# Nanobody mutations at a helix-and-loop site on a PadR domain protein

The site on this target, a transcription regulator PadR N-terminal domain-containing protein from the Terrabacteria group, poses a mixed chemical problem. One helix displays small residues and a tyrosine among charged neighbours, while a nearby tryptophan leads into a glycine-rich loop. A binder must cover nonpolar surface while compensating any polar groups that it strips of water.

Target sequence: MNLSTLMILGLLASHGPSHGHQLRRTAEQTDVGKWGGVNVGALYRELGQLEKEGLIEPLRTEQVGKRPERTVYSITEAGRQEFGRLREQAIGELHFGVDPFQVALLFGRTEDRAELQRLLDKRKQVIEATIGYIKAESAELEEAQRIGPLDVALFRRRIMQLETELSWHSELDRLLNPSA

Starting nanobody (VHH) sequence: QVQLQESGGGLVQAGGSLRLSCAASGRTSSIRATGWYRQAPGKEREFVATILRSGGAHYADSVKGRFTISRDNAKNTVYLQMNSLKPEDTAVYYCAALPIEPDPDDPDAIVTGLYWGQGTQVTVSS

Backbone model:
């Protein structure tokens, strides 16, 4: 699935006609735009492809003062149908991400128990710091009314995933140190 | 790449106050959050507070209302104002900086580690 297509069509369907800078700014405030593998910096290239496919169309060209001209795009009926199809597919599928950590752990060396423990402790520290960051960032965005309830839910989901990862680390510590 | 230096620790009586400083130097442009952590003897390190570049902050429940984290962007320095100190606040306090930027060779690797200071001792006597 092309996440940039889903994101652009969704933004245009929900927020109405927009130019590329507005789309990028809105996307950058979401969990997906921050963490989820959508290259918000490349959205302009995707706009051109979506127009070529007839999923979006130029509505008008605007120039405010002496700034460069910018194209305001609108979603087409074909774009709305494609968004609906992609949304249904995305909700109905379960996806697992790439996880280099699990491959690395699978081949960990038991004779290097102290080094493995040191690396696992460093990983827990990074996870803890990242939880603190996301809590502060999402609270700031919500207080400023820059994000809606579903955005808040997705940030909360990220925090819950990381908290679960810390709990799992406690289980792993017990597995690696059974006599403690 | 990034170096952190803590200062301001010491001995204080319960109910007193201390202000810790964390000065950052080096390549600091990727640092999105800086925080304080503490480790008491015989215990695991625990989170105390974190602050964003924007000034947004998050605190552990155990220090809310007593500790305030702040920053001076011109000096690349983060502060922890600790008021109403209790003996259970006794610990080595560490500053940590969290870089967040996409790795060009692995765009999924957004958080790649932490930079730590050397720690400063805080002792609260009863």
């Amino acid at each position: 699935m092309n996440l940039s297509t889903l994101m652009i069509l969704g933004l245009l369907a929900s927020h109405g006609p927009s130019h590329g800078h507005q789309l990028r700014r809105t996307a950058e405030q979401t969990d997906v735009g921050k963490w989820g593998g959508v290259n918000v910096g490349a959205l302009y290239r995707e706009l051109g492809q979506l127009e070529k496919e007839g999923l979006i169309e130029p509505l008008r060209t605007e120039q405010v003062g002496k700034r460069p001209e910018r194209t305001v795009y609108s979603i087409t009926e074909a774009g709305r149908q494609e968004f609906g199809r992609l949304r249904e597919q995305a909700i109905g599928e379960l996806h697992f991400g790439v996880d280099p950590f699990q491959v690395a752990l699978l081949f960990g060396r038991t004779e290097d128990r102290a080094e493995l423990q040191r690396l696992l402790d460093k990983r827990k520290q990074v996870i803890e710091a990242t939880i603190g960051y996301i809590k502060a960032e999402s609270a700031e965005l919500e207080e400023a009314q820059r994000i809606g309830p579903l955005d808040v839910a997705l940030f909360r989901r990220r925090i819950m995933q990381l908290e679960t990862e810390l709990s799992w680390h406690s289980e792993l510590d017990r597995l690696l140190n059974p006599s403690a | 790449q990034v170096q952190l230096q803590e200062s301001g620790g010491g001995l204080v009586q319960a109910g007193g106050s201390l202000r810790l400083s964390c000065a950052a130097s080096g390549r600091t442009s990727s640092i999105r959050a800086t925080g304080w952590y503490r480790q008491a003897p015989g215990k695991e390190r625990e989170f105390v507070a974190t602050i964003l570049r924007s000034g947004g902050a998050h605190y552990a429940d155990s220090v809310k209302g007593r500790f305030t984290i702040s920053r001076d962007n011109a000096k690349n320095t983060v502060y922890l104002q600790m008021n109403s100190l209790k003996p259970e606040d006794t610990a080595v306090y560490y500053c940590a900086a969290l870089p967040i930027e996409p790795d060009p060779d692995d765009p999924d690797a957004i958080v790649t580690g932490l930079y730590w200071g050397q720690g400063t001792q805080v002792t609260v006597s009863s």

All structures and binding outcomes here are computed predictions, with no affinity measurements behind them. Residues are numbered sequentially along each chain, not by an antibody scheme. Each mutant is made from and compared with the current lead, which is initially the starting nanobody.

## S29F

With S29F, the binder may well bind the target far less avidly. S29 lies in CDR1 and has no steady target contact, yet the phenylalanine mutant cannot be placed on the target with confidence. The contacts do not explain this result.

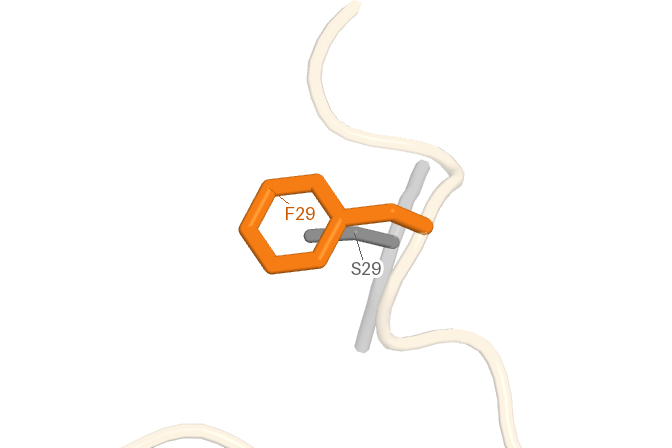
S29F laid onto the earlier pose, with the old side chain gray and the new one orange; target residues, blue in close-ups, are too distant to be drawn here. Each close-up shows one of several predicted models, with close polar atoms joined by dashes; the description keeps to bonds found in a majority of the models.

## R32F

The R32F mutant is predicted to be a much worse binder than the current lead. R32 in CDR1 rests against target Y133, and its replacement leaves no reliable binding mode. Although phenylalanine can stack with tyrosine, a rigid ring may be a poor substitute for arginine's flexible chain and polar tip.

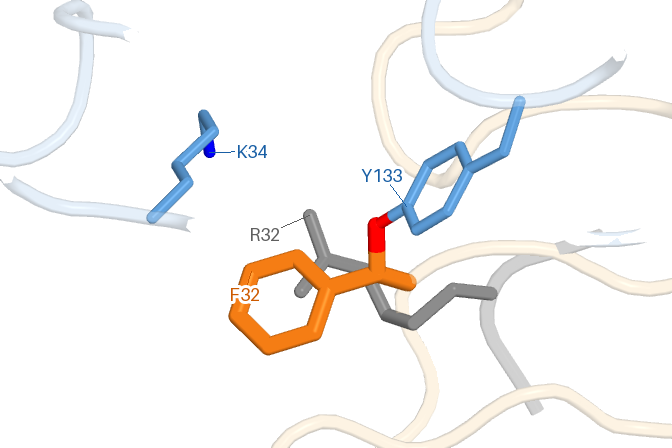
R32F with target K34 and Y133.

## L114Y

In the model, L114Y looks like a large step backward. L114 in CDR3 fits against target Q125, V126 and A129, whereas the tyrosine mutant has no dependable pose. This patch of helix may lack room for a longer, hydroxyl-bearing ring.

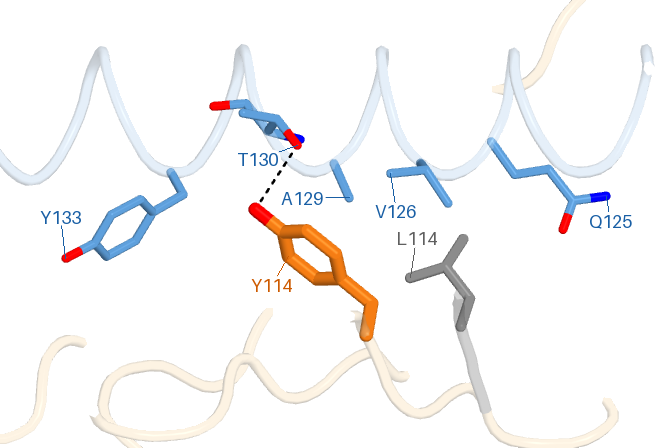
L114Y with target Q125, V126, A129, T130 and Y133.

## A33Y and I100T

With A33Y and I100T together, predicted engagement with the target fades sharply. A33 in CDR1 touches target Y133, and I100 in CDR3 spans target W35 and Y133. No convincing complex emerges for the mutant. Crowding at position 33 and loss of nonpolar surface at position 100 are both plausible, but their effects cannot be separated.

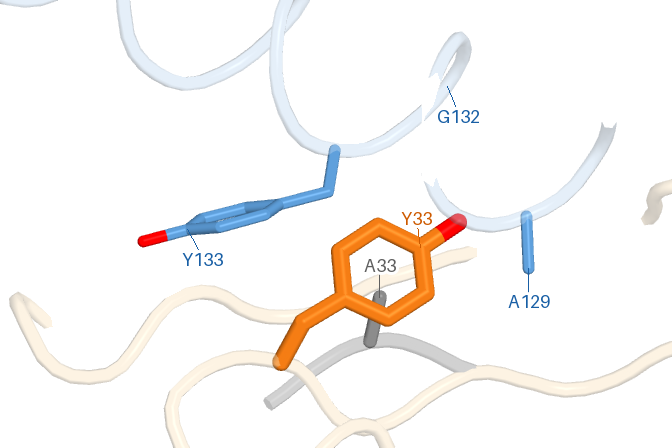
A33Y with target A129, G132 and Y133.

## L98W

For L98W, we expect binding to be far weaker than the current lead's. L98 in CDR3 lies against target A129 and Y133, and with tryptophan the binder's placement becomes uncertain. The indole is probably too large for the space that leucine fills.

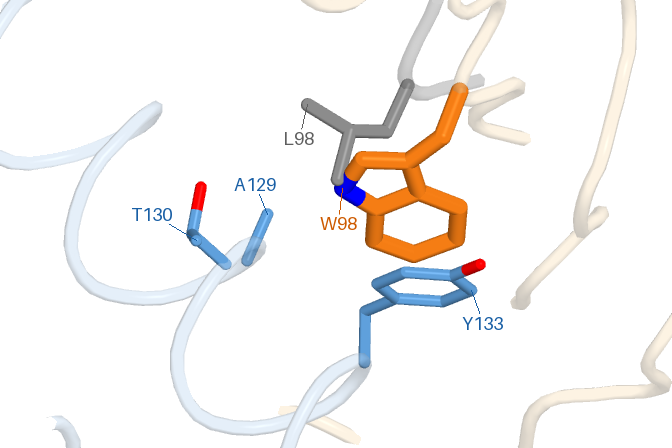
L98W with target A129, T130 and Y133.

## A33I

With A33I, computed binding weakens greatly. The alanine methyl group meets target Y133, while the isoleucine mutant yields no trustworthy pose. This single mutation shows that position 33 is sensitive in its own right, perhaps because branching close to the backbone is hard to accommodate.

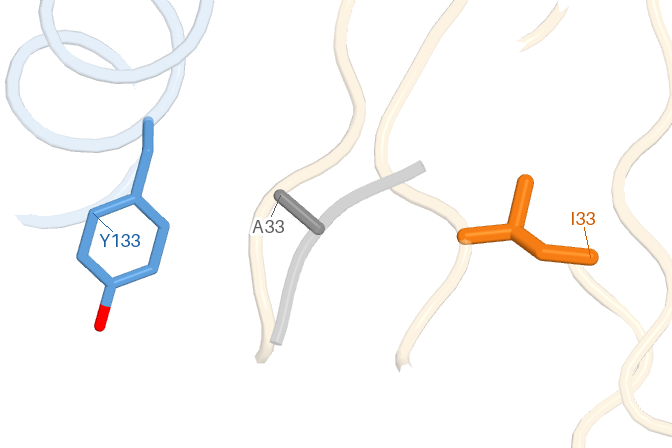
A33I laid onto the earlier pose, with target Y133.

## D106N

With D106N, the model suggests that the binder may well bind more avidly. Neither residue at this CDR3 position holds a steady target contact, but the neighbours gain some: binder P107 settles against target G37 and N39, and binder D108 hydrogen-bonds to the backbone of target G37. Removing a charge from this acidic stretch may reduce internal repulsion and let it approach the target loop. This mutant becomes the current lead.

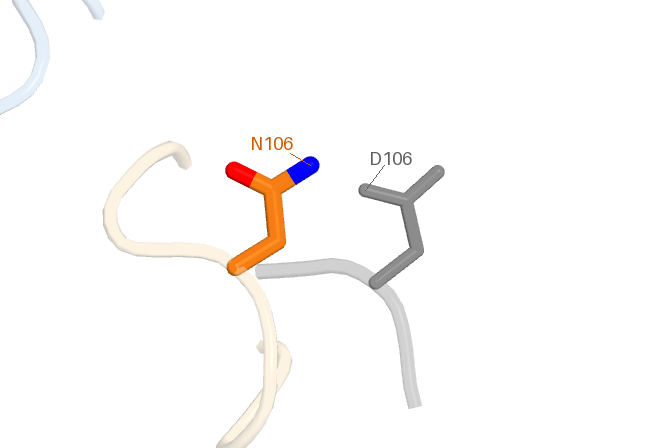
D106N with the earlier binder laid onto the new pose and no target residue near enough to draw.

## A33L and S54R

The A33L and S54R double mutant is predicted to be a worse binder than the current lead. L33 keeps the contact with target Y133. In CDR2, the hydrogen bond from S54 to target E140 gives way to a salt bridge from R54 to target E137, but the arginine also approaches the like charge of target K34. Binder T50 and H58 lose contact with target G132 and K135, respectively, and binder W116 loses its hydrogen bond to target Q125. Added bulk, repulsion or both may outweigh the salt bridge.

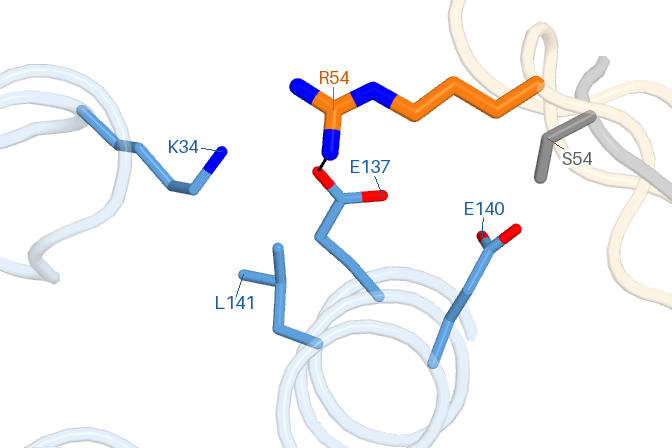
S54R with target K34, E137, E140 and L141.

## D108N

D108N looks like an improvement in predicted binding. D108 in CDR3 leans on target W35 and hydrogen-bonds to the backbone of target G36 and G37. Asparagine keeps these contacts and adds a hydrogen bond to the W35 backbone. Its neutral amide both donates and accepts hydrogen bonds, which probably suits a run of peptide groups better than a carboxylate does. D108N joins D106N in the current lead.

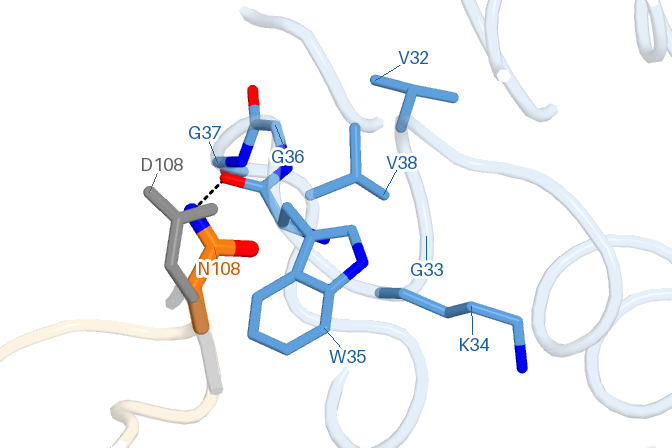
D108N with the target segment from V32 to V38.

## L98T

The L98T mutant's modelled engagement with the target falls steeply. Leucine's packing against target A129 and Y133 gives way to an unresolved binding mode. Threonine is shorter and more polar, so together with L98W this suggests a need for a nonpolar side chain of about leucine's size.

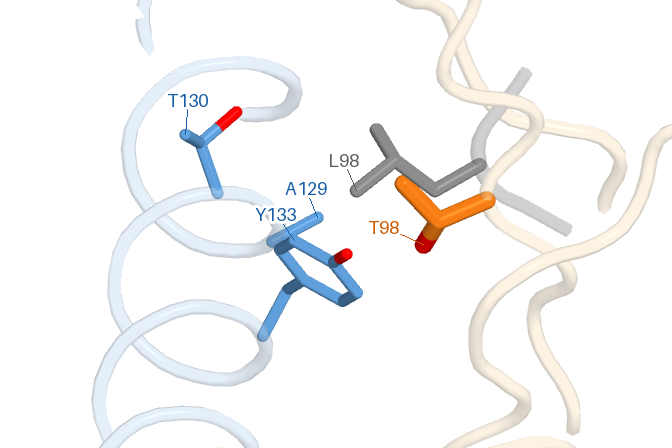
L98T with target A129, T130 and Y133.

## L114V

For L114V, we expect much weaker binding than the current lead's. Leucine reaches target Q125, V126 and A129, but valine retains only V126. Binder R32 also loses a hydrogen bond to target Y133, and binder P107 parts from target G37. Valine seems too short for a position where tyrosine may be too large.

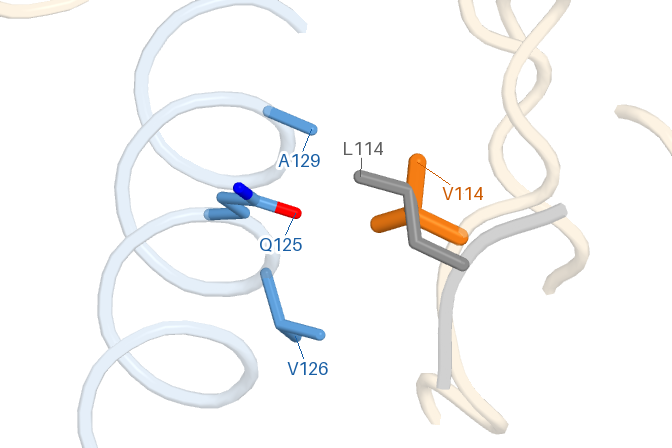
L114V with target Q125, V126 and A129.

## H58D and V111W

With H58D and V111W, predicted binding weakens severely. H58 in CDR2 covers target K135 and A136, and V111 in CDR3 contacts target W35 and V126. The mutant cannot be positioned reliably, despite the possibility of pairing aspartate with the target lysine. Lost histidine packing or tryptophan's bulk could each be responsible.

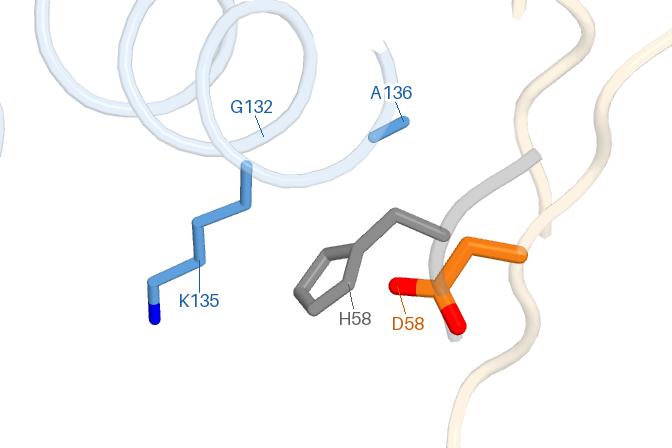
H58D with target G132, K135 and A136.

## P107D and T112I

With P107D and T112I, both in CDR3, the binder is expected to bind about as well as before. P107 lies along target G37, V38 and N39, whereas D107 only grazes G37 and V38. T112 has no steady partner, but I112 reaches target W35 and V126.

The pose shifts: binder H58 gains packing and a hydrogen bond with target E140, and binder I110 meets target W35. Meanwhile, hydrogen bonds from binder R32 to target Y133 and from the binder G56 backbone to target E140 disappear, as does the contact of binder T50 with target G132. Gains and losses appear to cancel, and the current lead is unchanged.

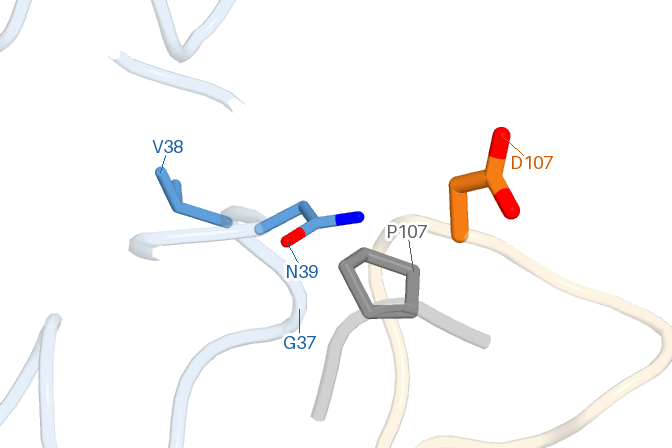
P107D with target G37, V38 and N39.

## A33I and N108Y

Computationally, A33I with N108Y looks like a major setback. In the current lead, A33 touches target Y133, while N108 rests on target W35 and bonds to the backbone from W35 to G37. The mutant has no well-defined pose. Tyrosine removes the amide, but A33I is already very damaging alone, so the cost of N108Y is unknown.

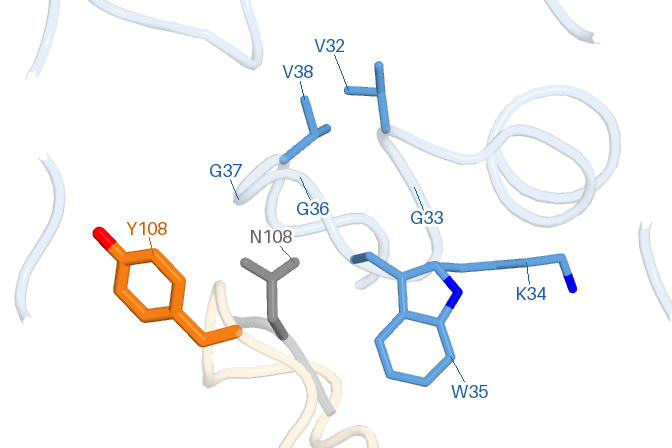
N108Y with the target segment from V32 to V38.

## T50Y

The T50Y mutant's engagement with the target is predicted to fade greatly. T50 in CDR2 sits against target G132. Tyrosine keeps that contact, hydrogen-bonds to the G132 backbone and reaches target A136, while binder I110 gains contact with target W35. However, binder L52 and H58 lose their packing with target E137 and K135, respectively, and the binder G56 backbone loses its bond to target E140. The larger ring may displace the rest of CDR2, at a cost that its own contacts cannot repay.

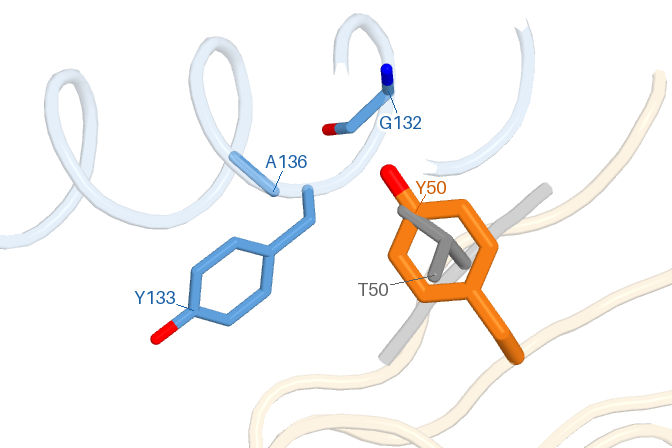
T50Y with target G132, Y133 and A136.

## P107D and A109E

For P107D with A109E, we expect stronger binding than the current lead's. In CDR3, D107 exchanges proline's packing along target G37 to N39 for a contact focused on N39, including a hydrogen bond. A109 only brushes target K34 and W35, whereas E109 uses its backbone to hydrogen-bond to the K34 backbone and to W35. Binder I100 and V111 both lose contact with W35.

The new bonds at position 109 involve the main chain, which suggests a better-seated loop rather than charge pairing. Neither mutation is tested alone, so the credit belongs to the pair, and both are retained.

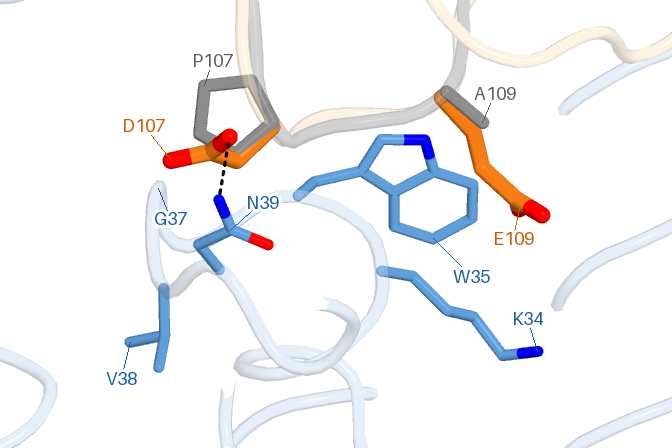
P107D and A109E with target K34, W35, G37, V38 and N39.

## D106N, P107D, D108N and A109E combined

The best design of the series carries these four adjacent CDR3 mutations. Its predicted binding is far better than the starting nanobody's, and its interface is modelled with moderate confidence.

Final sequence: QVQLQESGGGLVQAGGSLRLSCAASGRTSSIRATGWYRQAPGKEREFVATILRSGGAHYADSVKGRFTISRDNAKNTVYLQMNSLKPEDTAVYYCAALPIEPDPDNDNEIVTGLYWGQGTQVTVSS

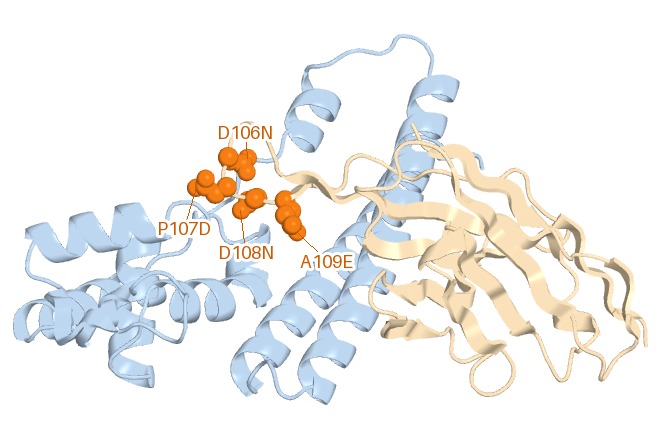
The final complex, with the target pale blue, the binder pale orange and the side chains that differ from the start as orange spheres.

## What the predictions favor at this site

Along the target helix, the predictions favor closely sized side chains. Binder R32, A33, L52, L98 and I100 surround target Y133, while V111 and L114 cover the patch formed by target Q125, V126 and A129. Among the residues tried, arginine is preferred at position 32, alanine at 33, threonine at 50 and leucine at both 98 and 114.

Polar contacts flank this core. Binder S54 and the G56 backbone hydrogen-bond to target E140, with H58 against target K135 and A136. In the binder framework, W116 hydrogen-bonds to target Q125, R45 forms a salt bridge with target E128, and Y37 touches target A129.

At the target segment from K34 to N39, the predictions favor a polar CDR3 that can bond with backbone groups: neutral asparagines at 106 and 108, accompanied by the D107 and E109 pair. They disfavor aromatic replacements at binder positions 29, 32, 50, 98 and 114, added bulk at 33, and shorter side chains at 98 or 114.